# Editing a nanobody against a RidA family protein

Our target was a RidA family protein from Pseudomonadota: MNTRYIEPTANFHRAVVKDSLAFISGLVADDGNASVEIQTDQVLSKLERQLQVIGSGLDDVLSATIFLTDMSKKPAMNEVWRKRFTPDRLPARATIGVSDLDGPYLIEVTAIAVCKGG

Our starting nanobody, numbered sequentially along its chain, was: QVQLVESGGGLVQAGGSLRLACIASGRTSSIGYVAWFRQAPGKEREFVAAINLKVDIAYYGESVKGRFTISRDNAKNTVYLQMNRLKPEDTAVYFCAALLNIYKNPSKPENYDFWGQGTQVTVSS

Predicted structure:
Amino acid sequence: MNTRYIEPTANFHRAVVKDSLAFISGLVADDGNASVEIQTDQVLSKLERQLQVIGSGLDDVLSATIFLTDMSKKPAMNEVWRKRFTPDRLPARATIGVSDLDGPYLIEVTAIAVCKGG
Amino acid sequence: QVQLVESGGGLVQAGGSLRLACIASGRTSSIGYVAWFRQAPGKEREFVAAINLKVDIAYYGESVKGRFTISRDNAKNTVYLQMNRLKPEDTAVYFCAALLNIYKNPSKPENYDFWGQGTQVTVSS
């Protein structure tokens, strides 16, 4: 089983797949001036799109790390999060407060998912 | 092409309720968001509410949060705006709009691809 490097950028790949595991680079919204609810929805839509490219989906996410610039917004983020995942398939998760996500972004998410080795 | 027709506007006393409907036709499977905007005389168009039709998640402008509810019916071609505890400040023409690209900010009217003609809501004191 070989390692696959998906969608290169200057400093990283958007995904790296080893065997049945996909490691997804951090995702931010397209509009960092939107509310945290809208940014969460956009990030999860981008995550879903990235997973679909590699034959995976949100139900296949095993672990997610969430970075928030304002932890008081965690309940609003959680409301959107709960609606995007199947309740029995909520991933393992950490949510971490940070001082900055490079400009106006309120949330960044990285994830590890299972995918078909194919 | 998407066509949007609003209905349900009218005159209501302060404290009352009104339900607007936005009926979409045409290539409706391509819609990402349906939203309501409103415009009072002499004012800019204001974001009221949006629903992401792909995941059924709703968003609200601050001035209406807790009083207004956006929803879709199970037929997927009609989006409702339930407006409760109406105030004279809610008086405006209400527009339904459709945004195809879910990656654009739904609170910004300049992002919307299709617009209805609007329906008048008047809240008397």

All the structures and binding outcomes here were computed, and none was measured.

## 1. Y59R

When introduced into this binder, Y59R severely impaired predicted binding. The binder's Y59, in CDR2, had rested against the target's E37, I38 and D41 and hydrogen-bonded to D41. Arginine might seem a natural partner for those acids, but the mutant could not be placed reliably, perhaps because it lacked the flat ring.

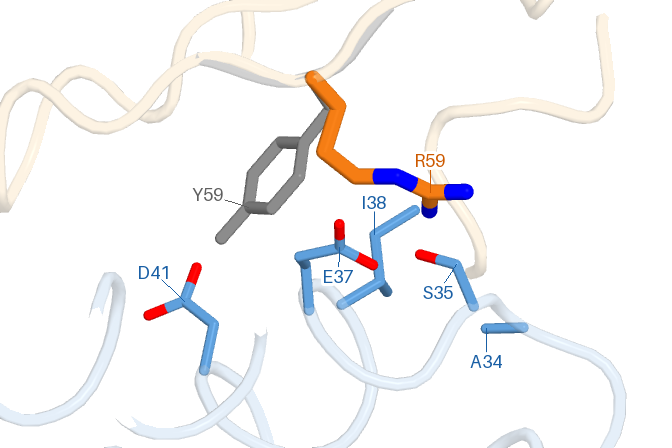
Y59R is overlaid on the earlier design's pose, with the old side chain gray, the new one orange, and target residues including E37, I38 and D41 blue. Only one of the repeated predictions is pictured each time, with dashes for its possible hydrogen bonds; the text goes by what most predictions agree on, which may be fewer bonds.

## 2. Y103Q

In the Y103Q mutant, the binder's predicted hold was weaker. Y103, in CDR3, had lain against the target's S45 and K46, hydrogen-bonding to the S45 backbone and, through its own backbone, to Q42. Glutamine left the pose uncertain, suggesting that a polar tip could not replace tyrosine's broad surface.

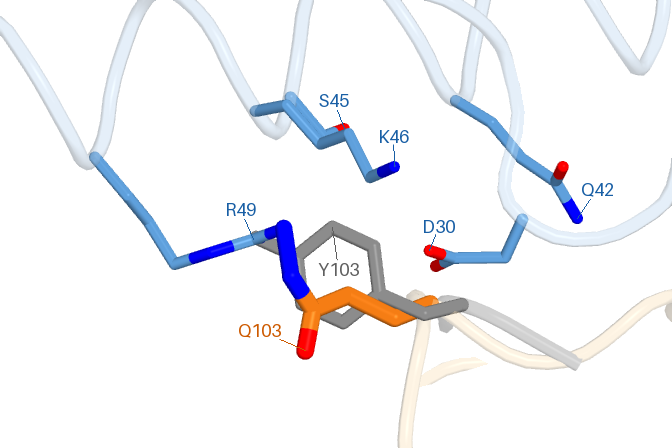
Y103Q is shown with the target's Q42, S45 and K46.

## 3. Y103L

Introducing Y103L sharply lowered predicted binding. Leucine offered a hydrophobic surface for the target's S45 and K46, yet no dependable pose emerged. Taking both mutants together, we could infer that this site favored tyrosine's combination of ring and hydroxyl.

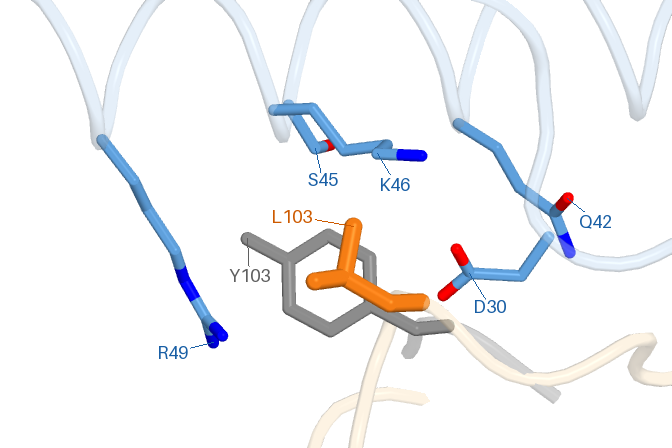
Y103L is shown with the target's S45, K46 and R49.

## 4. N105H

The N105H edit greatly impaired modelled binding. The binder's N105, in CDR3, had hydrogen-bonded to the target's D31 and nestled against D31 and A34 in a loop. Histidine can donate a hydrogen bond too, but the placement became uncertain, and its ring may have been too bulky.

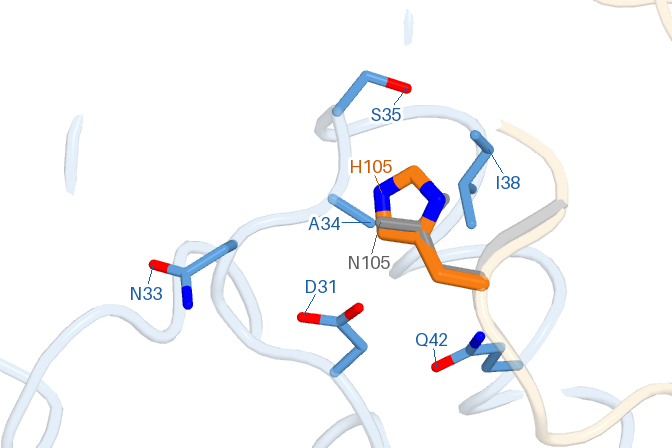
N105H is overlaid on the earlier design's pose, near the target's D31 and A34.

## 5. Y33S

With Y33S, the predicted hold was much weaker. Y33, in the binder's CDR1, had hydrogen-bonded to the target's D41. Serine kept a hydroxyl, but probably on too short a side chain to reach the helix, and the model found no convincing arrangement.

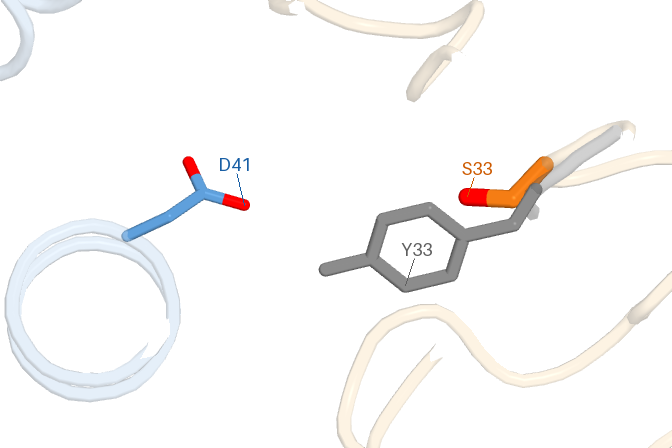
Y33S is shown with the target's D41.

## 6. K104F

Introducing K104F lowered predicted binding steeply. The binder's K104, in CDR3, had only grazed the target's Q42, and the mutant had no reliable pose. So light a contact did not explain the loss, though a hydrophobic ring may have suited this polar spot poorly.

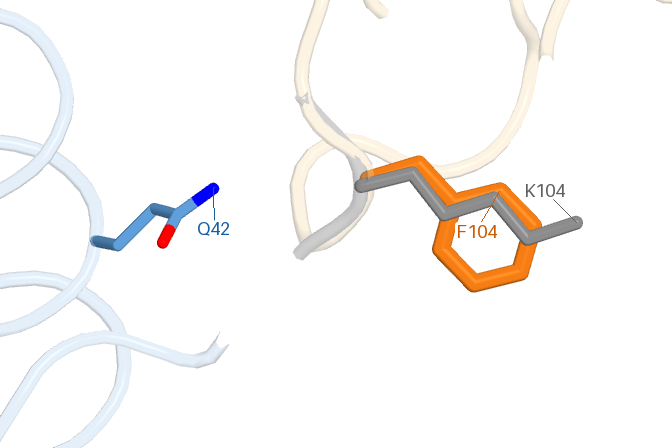
K104F is shown with the target's Q42.

## 7. I102G

In this binder, I102G impaired predicted binding. I102, also in CDR3, had just brushed the target's Q42 and S45. With glycine the placement was doubtful, possibly because isoleucine had helped to shape the loop.

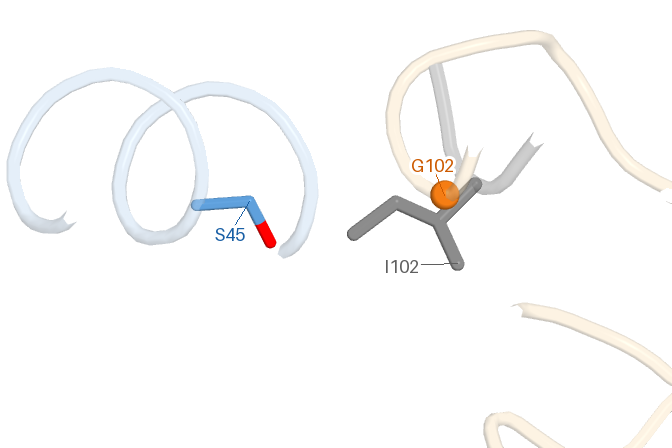
I102G is shown with the target's S45.

## 8. N52K

The N52K mutant was predicted to hold the target far more weakly. N52, in the binder's CDR2, had hydrogen-bonded to the target's D41. Lysine could in principle pair with that acid, but gave no trustworthy pose. Its length, or its charge near the target's R84, may have interfered.

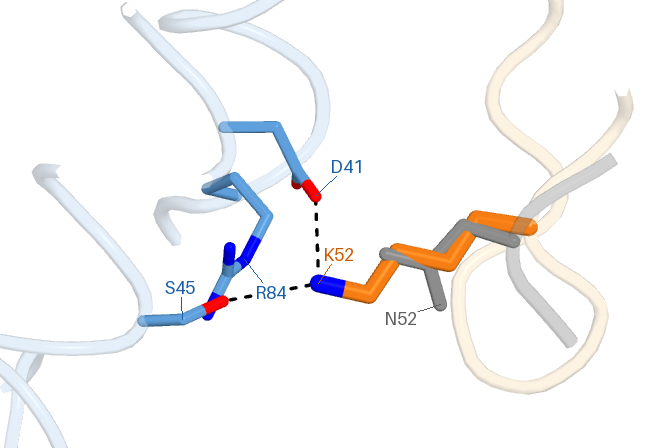
N52K is shown with the target's D41, S45 and R84.

## 9. I57T

Introducing I57T greatly lowered computed binding. The binder's I57, in CDR2, had leaned on the target's K83 and R84, residues whose charged tips sit on long hydrocarbon stems. Smaller, more polar threonine presumably covered those stems less well, and the pose was unresolved.

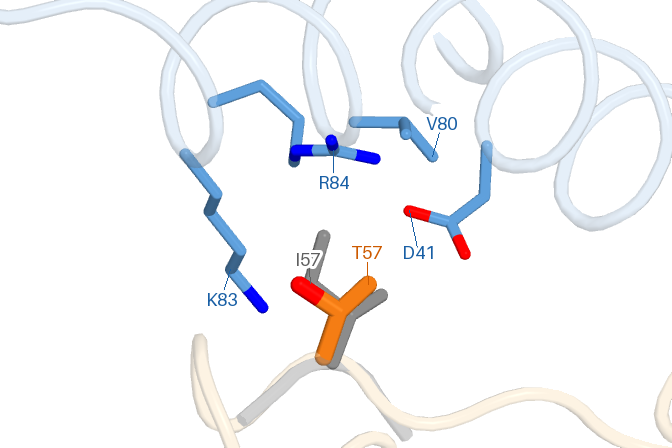
I57T is shown with the target's V80, K83 and R84.

## 10. Y59F

When introduced into the binder, Y59F greatly improved predicted binding. Phenylalanine kept the packing against the target's E37, I38 and D41 while giving up the hydrogen bond to D41. The ring appeared to be what mattered, and the hydroxyl may have cost more to bury than its bond repaid. This mutant became the best design so far, and we carried F59 forward.

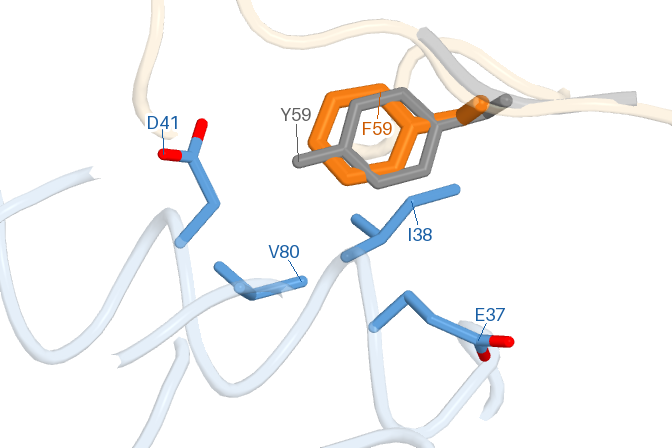
Y59F is shown with the target's E37, I38 and D41.

## 11. I102F

With I102F added, the predicted hold was much weaker than in the best design so far. Like isoleucine, phenylalanine made only glancing contact with the target's Q42 and S45, so the contacts offered no explanation. Since glycine had also lost ground, the binder's loop perhaps needed a side chain of intermediate size.

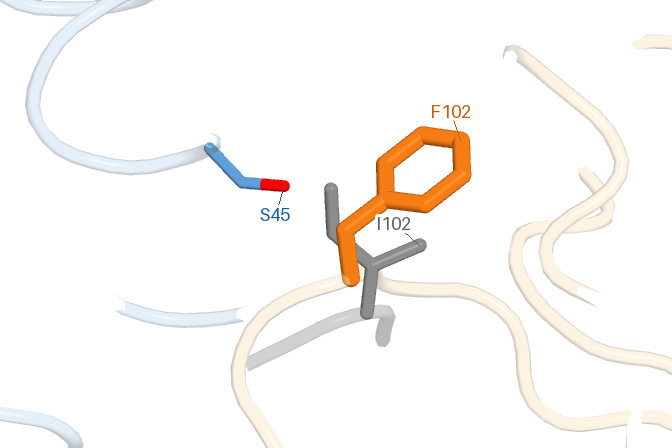
I102F is shown with the target's S45.

## 12. I31L

Introducing I31L raised predicted binding. Neither isoleucine nor leucine at this CDR1 position made lasting contact with the target, so the interface did not account for the gain. An effect on the binder's own loop was one possibility. The best design so far now carried both L31 and F59.

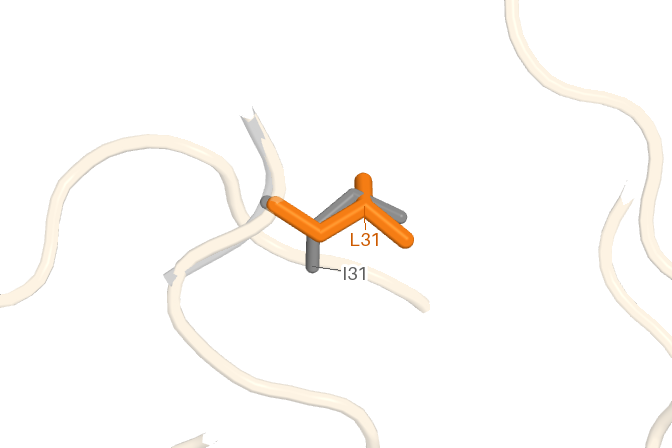
I31L is shown with no target residue close enough to draw.

## 13. F59A

The F59A edit severely impaired modelled binding. Alanine removed the ring that had covered the target's E37, I38 and D41, and the binder could no longer be placed with confidence. That supported our reading that this patch needed a broad surface against it.

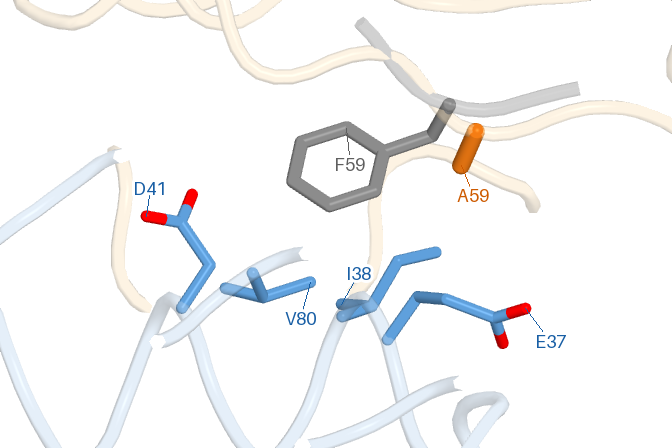
F59A is shown with the target's E37, I38 and D41.

## 14. N52R

In the N52R mutant, the predicted hold was weaker. Where asparagine had hydrogen-bonded to the target's D41, arginine pressed against it, formed a salt bridge with it, and hydrogen-bonded to S45. But notice that it also brought a positive charge close to the target's R84. That repulsion, or the extra bulk, may have outweighed the new contacts, as we had suspected for lysine.

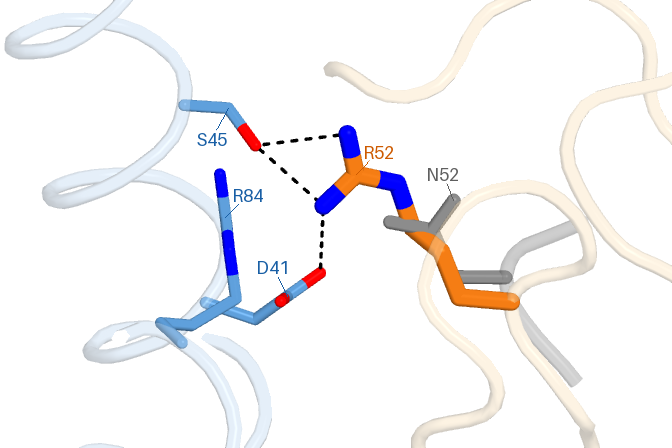
N52R is shown with the target's D41, S45 and R84.

## 15. F59L

Introducing F59L sharply lowered predicted binding. Leucine kept the position hydrophobic, but the mutant had no dependable pose against the target's E37, I38 and D41. Alongside arginine and alanine, this pointed to a preference for a flat aromatic ring.

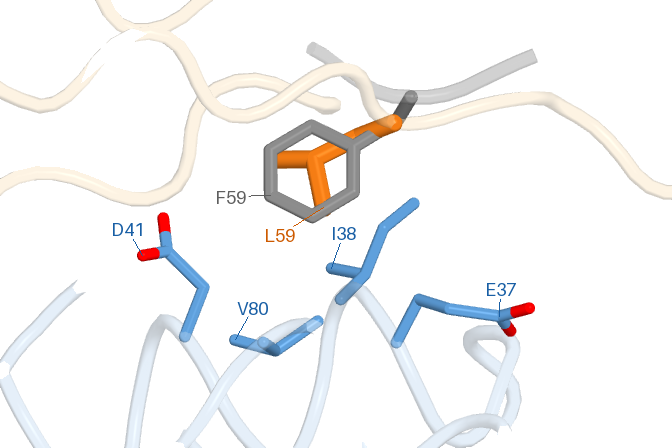
F59L is shown with the target's E37, I38 and D41.

## 16. V55S

In this binder, V55S improved predicted binding. V55, in CDR2, had rested on the target's R84. Serine kept that contact and added a hydrogen bond to D41, which valine's side chain could not make.

The neighbors adjusted too. The binder's Y33 gained a hydrogen bond to the target's Q42, and I57 extended its packing to the target's D41 and V80, while the Y103 backbone lost its bond to Q42. The new hydroxyl and this resettling plausibly both helped. S55 joined L31 and F59 in the best design so far.

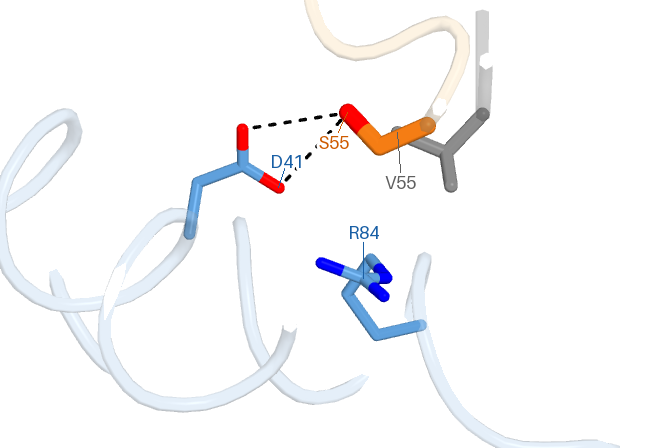
V55S is shown with the target's D41 and R84.

## 17. N52Y

With N52Y, the predicted hold was far weaker. A large ring replaced the amide that had hydrogen-bonded to the target's D41, and no reliable pose remained. Because neutral tyrosine lost ground as lysine and arginine had, size seemed the likeliest shared problem.

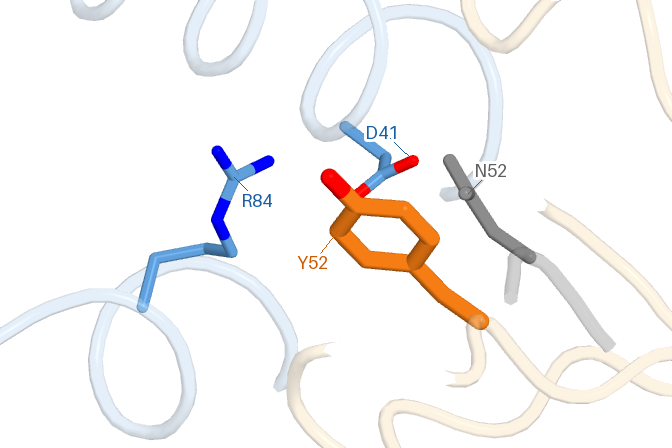
N52Y is shown with the target's D41 and R84.

## What this target wants from a binder

The best design overall combined I31L, V55S and Y59F. It had a confidently modelled interface and was predicted to bind far better than our starting nanobody.

Its sequence was: QVQLVESGGGLVQAGGSLRLACIASGRTSSLGYVAWFRQAPGKEREFVAAINLKSDIAFYGESVKGRFTISRDNAKNTVYLQMNRLKPEDTAVYFCAALLNIYKNPSKPENYDFWGQGTQVTVSS

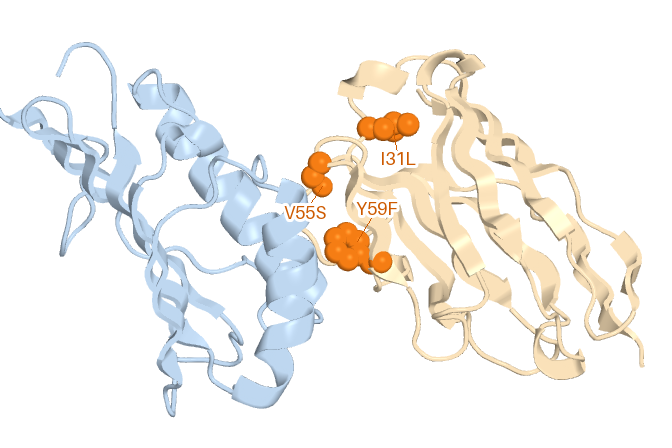
The whole final complex shows the target in pale blue and the binder in pale orange, with the side chains changed by I31L, V55S and Y59F as orange spheres.

So what did the predictions favor? Around the target's D41, they favored small, neutral hydrogen-bond donors, the binder's N52 and S55. Beside them, they favored hydrophobic cover, with F59 over the target's E37, I38 and D41, and I57 against its D41, V80, K83 and R84.

They also favored keeping the binder's tyrosines. In the final model, Y33 hydrogen-bonded to the target's Q42, while Y103 lay along S45, K46 and R49 and hydrogen-bonded to R49. The binder's compact N105 suited the target's loop at D31 and A34. I102 and K104, whose backbones ended up bonded to the target's Q42, were best left alone, and leucine was preferred at binder position 31 for reasons the contacts did not reveal.

The binder's P106 touched the target's I38, and its K65 and K108 formed salt bridges with E37 and D31 respectively, but no edit tested these.

Finally, the predictions argued against bulk at binder positions 52 and 105, against losing the rings at 33, 59 and 103, and against a smaller, polar residue at 57. Nor did they reward placing a positive charge at 52 or 59 simply because an acid lay nearby.